Q: The target is a DUF3343 domain-containing protein from Oceanirhabdus, and the binder is an antibody Fv.

Target: MINEVEYIVILASNNYASLLYKKLLGRKCKITFISAPRSIARSCKKAIKFYKRDLNIVKQEIKNNKLKSKGIYKIEIKNKKINYVLVG

Starting Fv, HC then LC, each numbered sequentially: VH: QVQLQESGPGLVKPSETLSLTCTVSGGSISSDDYFWTWIRQSPGKGLEWIGHILDRSIPNYNPSLKSRLTISIDTSKTQFSLKLSSVTAADTAIYYCVRTDLRTNFRIWGQGTMVTVSS VL: DIQMTQSPSSLSASVGDRVTITCQASQDIDDDLNWYQQKPGKAPKLLIYDADELQTGVPSRFSGSGSGTDFTFTISSLQPEDIATYFCQHGNFFSSAFGGGTKVEIK

In silico complex, binder last:
Amino acid sequence: MINEVEYIVILASNNYASLLYKKLLGRKCKITFISAPRSIARSCKKAIKFYKRDLNIVKQEIKNNKLKSKGIYKIEIKNKKINYVLVG
Amino acid sequence: QVQLQESGPGLVKPSETLSLTCTVSGGSISSDDYFWTWIRQSPGKGLEWIGHILDRSIPNYNPSLKSRLTISIDTSKTQFSLKLSSVTAADTAIYYCVRTDLRTNFRIWGQGTMVTVSS
Amino acid sequence: DIQMTQSPSSLSASVGDRVTITCQASQDIDDDLNWYQQKPGKAPKLLIYDADELQTGVPSRFSGSGSGTDFTFTISSLQPEDIATYFCQHGNFFSSAFGGGTKVEIK
Repeated sequence: MINEVEYIVILASNNYASLLYKKLLGRKCKITFISAPRSIARSCKKAIKFYKRDLNIVKQEIKNNKLKSKGIYKIEIKNKKINYVLVG
Repeated sequence: QVQLQESGPGLVKPSETLSLTCTVSGGSISSDDYFWTWIRQSPGKGLEWIGHILDRSIPNYNPSLKSRLTISIDTSKTQFSLKLSSVTAADTAIYYCVRTDLRTNFRIWGQGTMVTVSS
Repeated sequence: DIQMTQSPSSLSASVGDRVTITCQASQDIDDDLNWYQQKPGKAPKLLIYDADELQTGVPSRFSGSGSGTDFTFTISSLQPEDIATYFCQHGNFFSSAFGGGTKVEIK
């Protein structure tokens, strides 16, 4: 089973997250709408989980739609723990 | 000056299917950053979210109605539709369609249409 | 499945009074909470979004606060035109739920 590297993006508002989600569906990205992990967001903000293959598309849609991002994080599993590494 | 107008039969018999259409005028239903919602209001339950859909995405339904509910968008007719099967008197309500602009948060409501479920 | 418990169901106050309405969510909804005003015979009107953000064109006497599960809506100085039913609403891309409403009347 090949596990592709997963990322999350946290948007400044639920509306920005919903708008980005719609744009990424139109680009045929495989995405999941989730609550942001508490370790990287102090409030329960909404986030979008996606695969590495779509990272550039995600960055493009954020830029093109002038969305406010609170960060893009790579999801890593190390020593049975989930780490979130800020990458953009 | 975008306007939403609900239309459909005002009287529906028990056990039949309620079918409503929201027609959008003065704007497009498909290419913009909107999501489309059905909401109803009854004396017994107040305001109740029925469900919503972004264009061509999978609809999200109120779990209490999900087994009887279909929501769809027809971009060629600029229409947003609701079908609710096997209706009872509990489905008697004013039905609203609502457009939300995700960039501005501005909401446009239809005028509402009264639907009565009665013999 | 998120449920909203709104209180009180009705209240009566004098012009100029401070009015407070509360909503409690059945689980943490962050700041994804809106407040609506509905006058008889009319569709609801959005006043407050994201718990504390005032919608364009809404008078500044209306305000909201809270996050997580506990939310408060305030009219700082009640006016005659504020007679209405007020609703809280949790809504996101995947689901929505309304509180039961609070009918506000003038004494």

No laboratory binding data support what follows; structures and outcomes alike are computed. The first design makes one swap in CDR-H2, HC L54F. How does it fare?

A: It is predicted to weaken binding, so the starting Fv remains the baseline. HC L54 only grazes the target's S18 and K22. With F there, the model gives no reliable placement, so the new contacts can't be read. A likely reason is size: the larger aromatic ring may not fit where the leucine does.

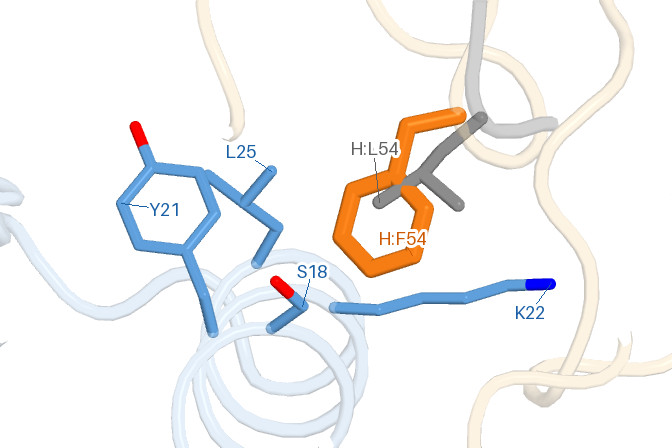
HC L54F, with the old side chain in gray, the new one in orange and the target's S18, Y21, K22 and L25 in blue. Throughout, dashed lines are the polar contacts of just the one model drawn; some don't hold up in repeat predictions, and the text doesn't count them.

Q: Next is CDR-H1, with HC Y34F. That removes a single hydroxyl. What happens?

A: This design underperforms the baseline in silico and is dropped. In the baseline, the backbone of HC Y34 makes an H-bond to the target's K22. The F34 variant has no dependable pose. Since F also has a backbone, the recorded contact doesn't explain the loss; perhaps the missing hydroxyl matters in a way the contacts don't show.

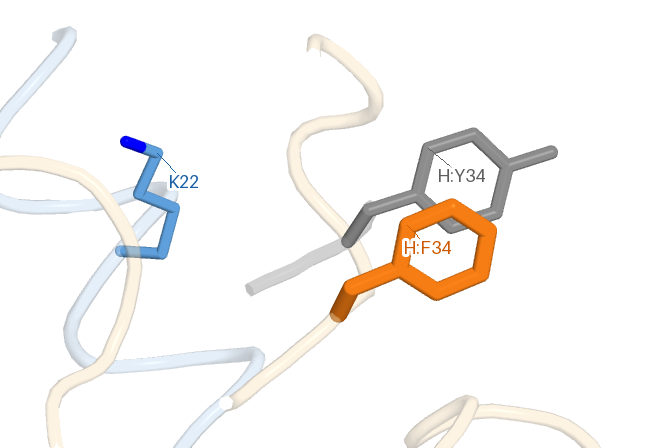
HC Y34F beside the target's K22.

Q: And LC S95T, in CDR-L3?

A: Predicted binding stays about the same, and the baseline keeps S95. Neither S nor T holds a steady contact with the target. Both are small and carry a hydroxyl, so a near-neutral result is unsurprising.

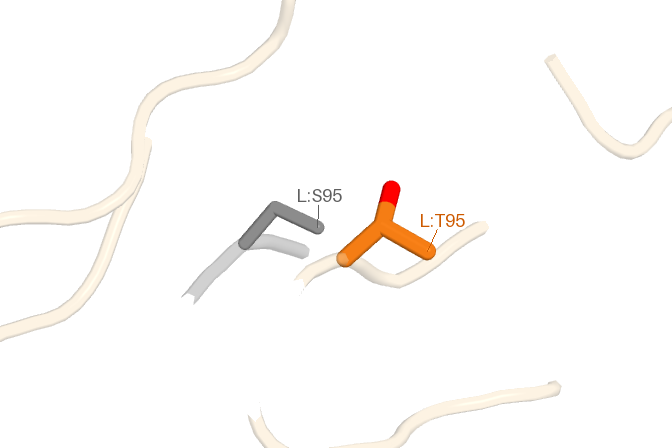
LC S95T, with no target residue close enough to be drawn.

Q: Now CDR-L1: LC D31N, which trades a negative charge for a neutral amide.

A: This one is predicted to strengthen binding, and N31 enters the baseline. The result is instructive because D31 forms a salt bridge with the target's K45, and the swap gives it up. N31 packs against C44 instead. One possible reason is that D30 and D32, on either side, still supply negative charge, leaving a neutral side chain affordable here.

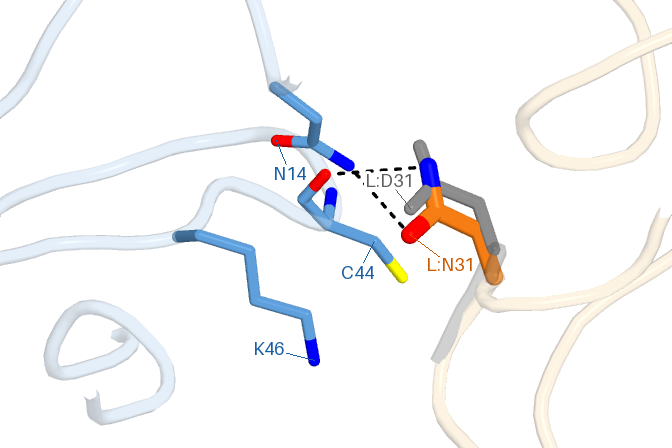
LC D31N with the target's N14, C44 and K46.

Q: With LC N31 in place, the next design makes two swaps: LC N31W, and HC T104K in CDR-H3.

A: The pair is predicted to weaken binding greatly, so the baseline stands. LC N31 was packing on C44, while HC T104 merely brushed the target's N15. Neither new side chain can be placed with confidence. W is far bulkier than N, and K adds positive charge opposite a lysine-rich target; either could hurt, and this design can't separate them.

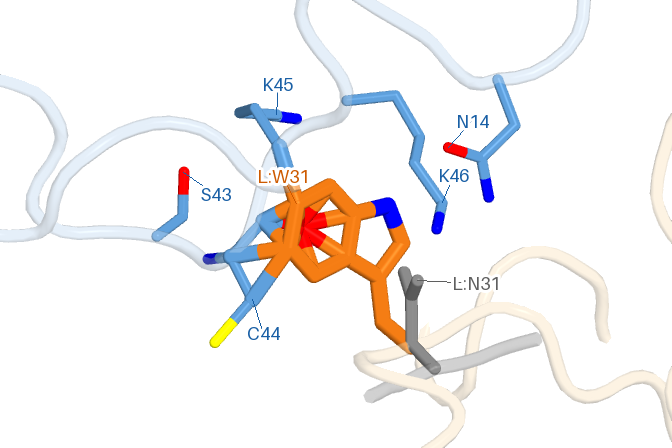
LC N31W with the target's N14, S43, C44, K45 and K46.

Q: What about HC P59T in CDR-H2 together with HC T100I in CDR-H3?

A: Together they outperform the baseline in silico, and both are carried forward. Neither position has a steady target contact before or after. The differences appear elsewhere: LC F93 now also packs on the target's K22 and L25, while HC D32 loses its packing on K23. The contacts don't show how the swaps lead to the gain, or which one matters.

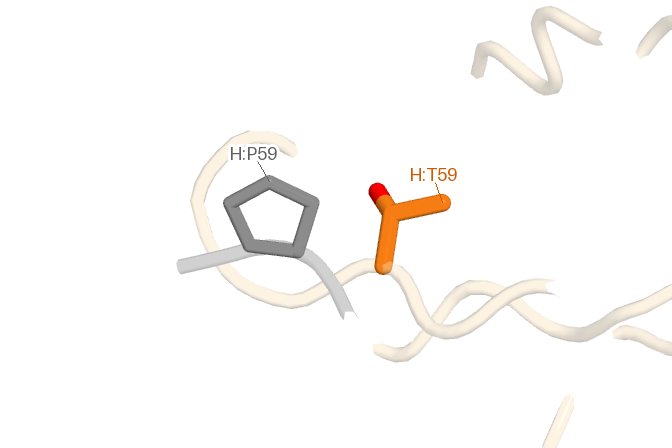
HC P59T, with no target residue close enough to be drawn.

Q: On that new baseline, HC D32L puts a greasy side chain in CDR-H1.

A: Predicted binding falls sharply, and D32 stays. In the baseline it forms salt bridges with the target's K22 and K23. Leucine has no charge to offer those lysines, which probably accounts for much of the drop. The variant's own pose is too uncertain to show what replaces them.

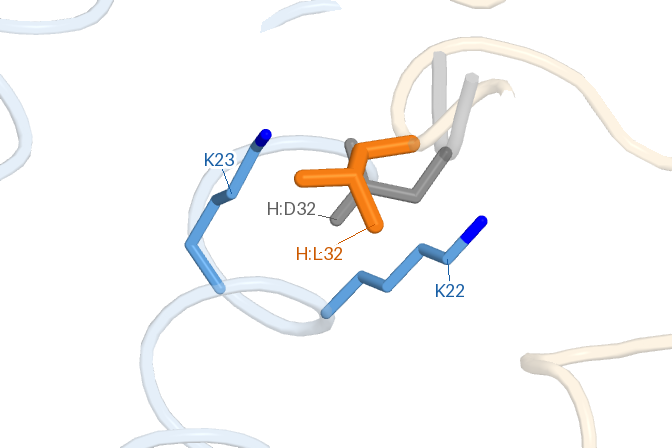
HC D32L beside the target's K22 and K23.

Q: Then two aromatic swaps at once, HC L54Y in CDR-H2 and LC F93W in CDR-L3.

A: That design is far worse by prediction, and neither swap is kept. HC L54 packs on the target's K22, and LC F93 touches S18, Y21, K22, L25 and F33. No trustworthy pose emerges for the variant. Both replacements are larger, so crowding is a plausible cause, though the blame can't be divided between them.

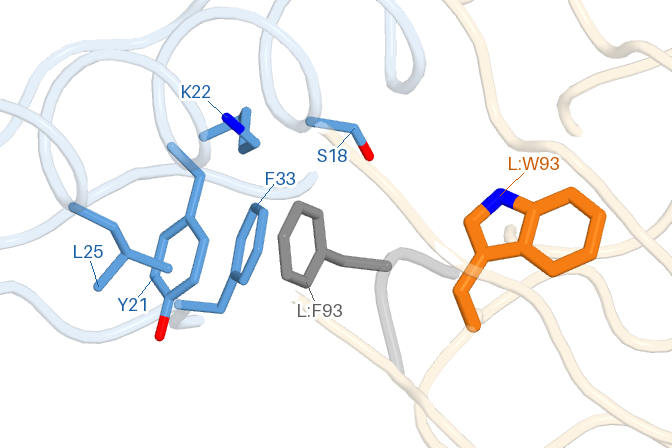
LC F93W with the target's S18, Y21, K22, L25 and F33.

Q: The next pair is HC D101R in CDR-H3 and LC D50L in CDR-L2. Both remove an acid.

A: Binding is again predicted to weaken greatly, and the baseline is unchanged. LC D50 is well engaged: it packs on the target's N14 and makes H-bonds to both its side chain and its backbone. HC D101 scarcely meets N15. Leucine can't replace D50's H-bonds, a likely cost, but the arginine may contribute too. The variant's contacts are unresolved.

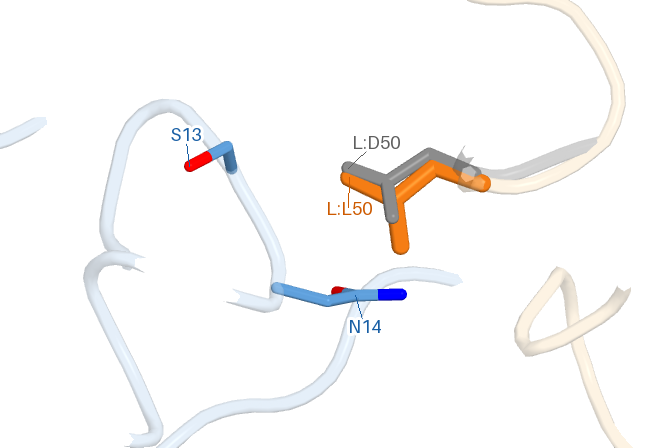
LC D50L with the target's S13 and N14.

Q: Here LC S95T returns, now paired with HC I58T in CDR-H2.

A: This design outperforms the baseline in silico, so T58 and T95 both join it. HC T58 still packs on the target's K22, as I58 did, and LC T95 still has no steady contact. S95T alone made little difference earlier, which points toward I58T, though that test used an older baseline. A smaller, more polar side chain may suit the spot beside a lysine, but the listed contacts barely change.

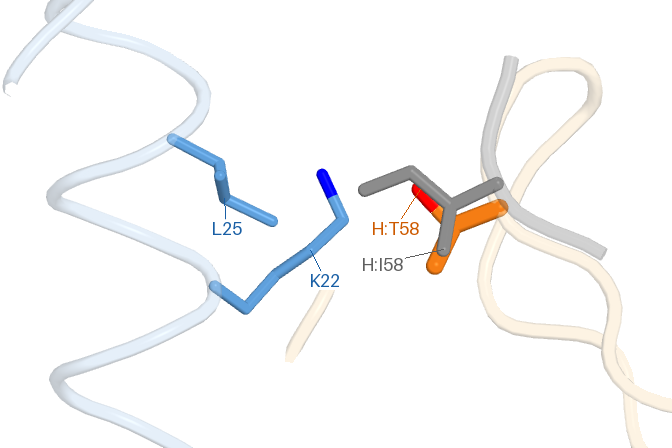
HC I58T with the target's K22 and L25.

Q: What if two light-chain acids go together, LC D30H in CDR-L1 and LC D50P in CDR-L2?

A: The prediction is a large loss, and both acids remain in the baseline. LC D30 has a salt bridge with the target's K46 and an H-bond to S35; LC D50 holds N14. Histidine and proline both lack the carboxylate behind those contacts, which probably hurts. The model can't place the variant reliably, and the two effects remain tangled.

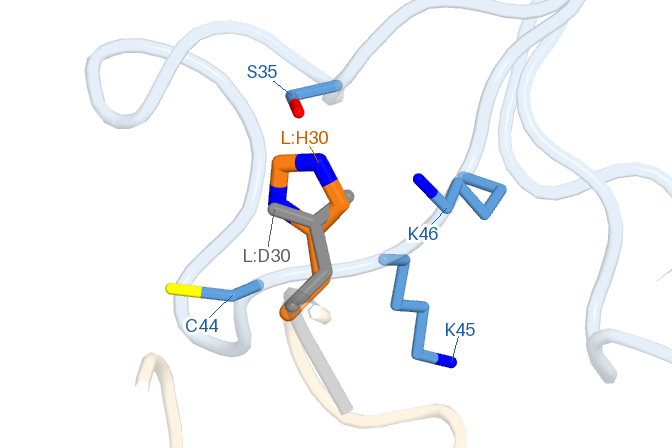
LC D30H with the target's S35, C44, K45 and K46.

Q: LC D50T tests that CDR-L2 position by itself. Threonine is still polar, so is it enough?

A: No: it underperforms by a wide margin in silico, and D50 stays. T50 makes no steady contact with the target, so the H-bonds to N14 are gone. Other CDR-L1 contacts shift as well: D30 loses its H-bond to S35, N31 loses its H-bond to N14, and D28 forms a salt bridge with R42. Threonine's shorter, uncharged side chain seems a poor stand-in for aspartate.

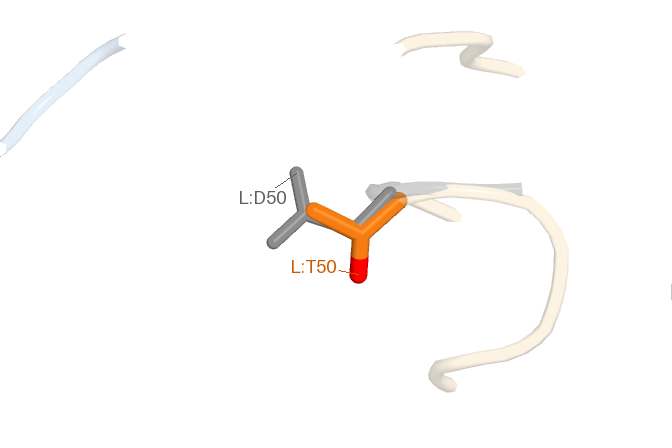
LC D50T, with no target residue close enough to be drawn.

Q: Back to CDR-H1 with HC D32N, alongside LC F94V in CDR-L3.

A: The combination is predicted to bind far more weakly, and it is rejected. In this baseline, HC D32 makes only light contact with the target's L19, K22 and K23, while LC F94 packs on Y21 and F33. N removes a negative charge near lysines, and V removes an aromatic ring. Either change could be costly; without a confident pose, they can't be told apart.

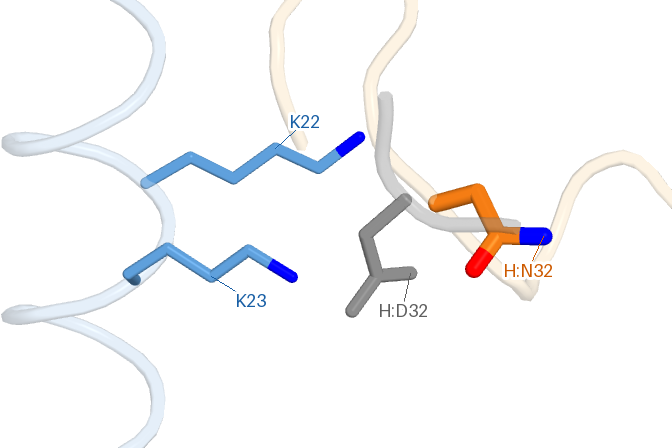
HC D32N beside the target's K22 and K23.

Q: Now LC N31D, restoring the original acid, combined with LC F94N.

A: It fares far worse in the predictions, so N31 and F94 both stay. LC N31 has an H-bond to the target's N14, a backbone-to-backbone H-bond with C44, and packing on C44 and K45. F94 still rests on Y21 and F33, where a small polar N would offer much less nonpolar surface. That may explain part of the drop, but the variant's pose is unclear.

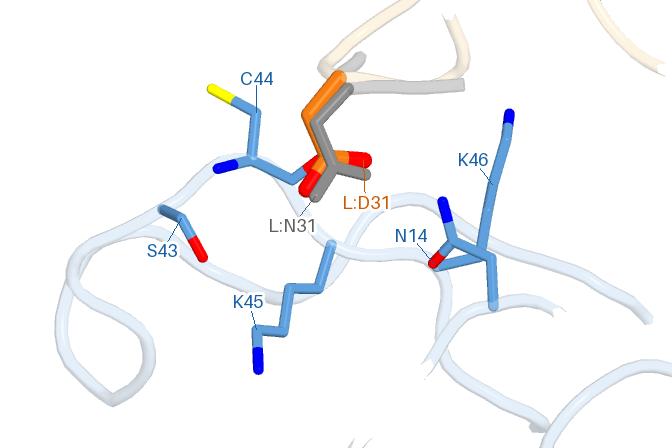
LC N31D with the target's N14, S43, C44, K45 and K46.

Q: LC N31D appears once more, this time with HC D32S.

A: This design is predicted to weaken binding, though less drastically, and the baseline holds. Here the new contacts are visible. LC D31 regains a salt bridge with the target's K45 and keeps its H-bonds to N14 and C44; HC S32 makes an H-bond to K23. So the added contacts don't bring a better prediction. Losing the acid at HC 32 may matter, but the design doesn't isolate it.

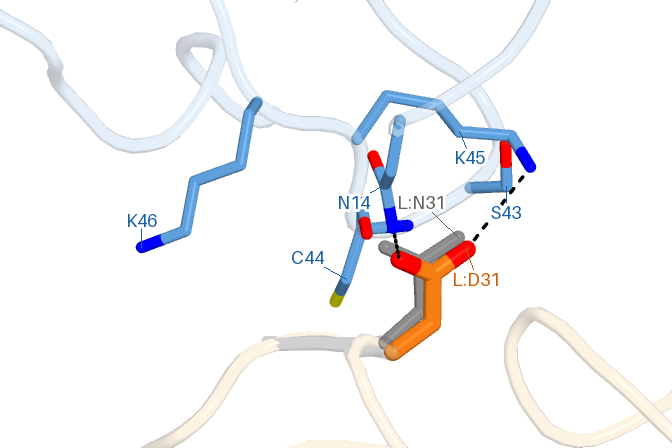
LC N31D with the target's N14, S43, C44, K45 and K46.

Q: And HC F35W in CDR-H1 with HC L54I in CDR-H2?

A: The two together are predicted to strengthen binding, and both enter the baseline. HC W35 packs on the target's S18, which F35 barely reached, and I54 keeps the packing on K22. The backbone of HC L102 also gains an H-bond to N15, while HC D33 gives up its salt bridge with K23. W's larger surface may help, but the swaps' shares are unknown.

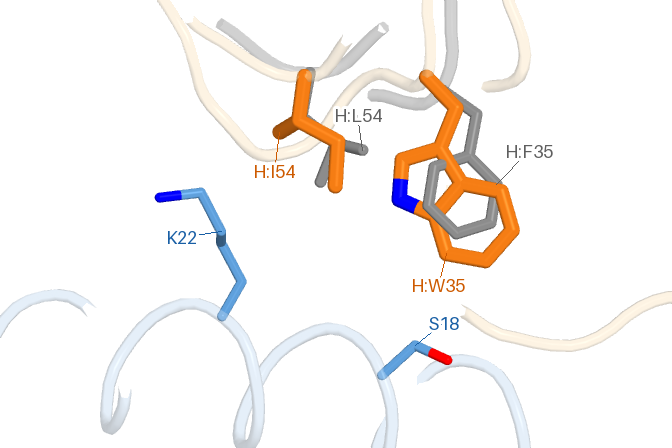
HC F35W and HC L54I with the target's S18 and K22.

Q: Which design is best overall, and what does this target want from a binder?

A: The last baseline is best, with a large predicted improvement over the start. It carries HC F35W, L54I, I58T, P59T and T100I, plus LC D31N and S95T.

Final Fv, HC then LC: VH: QVQLQESGPGLVKPSETLSLTCTVSGGSISSDDYWWTWIRQSPGKGLEWIGHIIDRSTTNYNPSLKSRLTISIDTSKTQFSLKLSSVTAADTAIYYCVRIDLRTNFRIWGQGTMVTVSS VL: DIQMTQSPSSLSASVGDRVTITCQASQDIDNDLNWYQQKPGKAPKLLIYDADELQTGVPSRFSGSGSGTDFTFTISSLQPEDIATYFCQHGNFFTSAFGGGTKVEIK

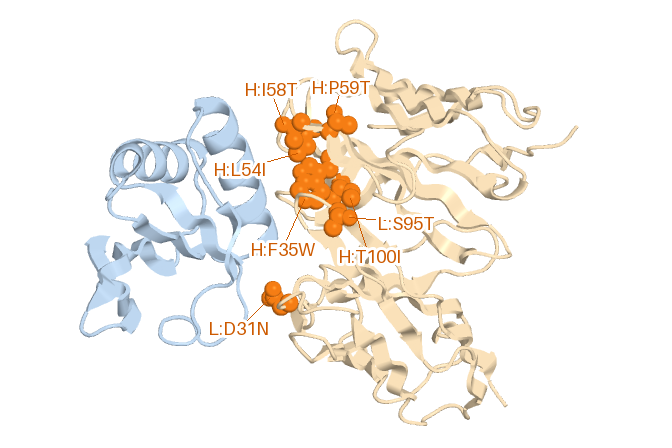
The whole final complex, with the target in pale blue, the binder in pale orange and the changed side chains as orange spheres.

The predictions favor acids aimed at particular polar and lysine-rich spots. LC D50 should stay: T alone costs a great deal, and L and P fail in company. HC D32 faces K22 and K23; L alone is very costly, and N and S also lose in pairs. LC D30 meets K46 and S35, though its only swap was paired with one at D50.

More charge isn't always better. At LC 31, a small neutral N is favored over D despite the lost salt bridge.

For the nonpolar patch around Y21, L25 and F33, the predictions favor keeping F at LC 93 and 94, with the caveat that neither was tested alone. At HC 54, a compact aliphatic side chain looks safer than F or Y. HC Y34 is worth keeping, W at HC 35 and T at HC 58 look promising, and neither gain is cleanly isolated.

What to avoid, then, is stripping acids that face the lysines or N14, and forcing bulky aromatics into HC 54 or LC 31.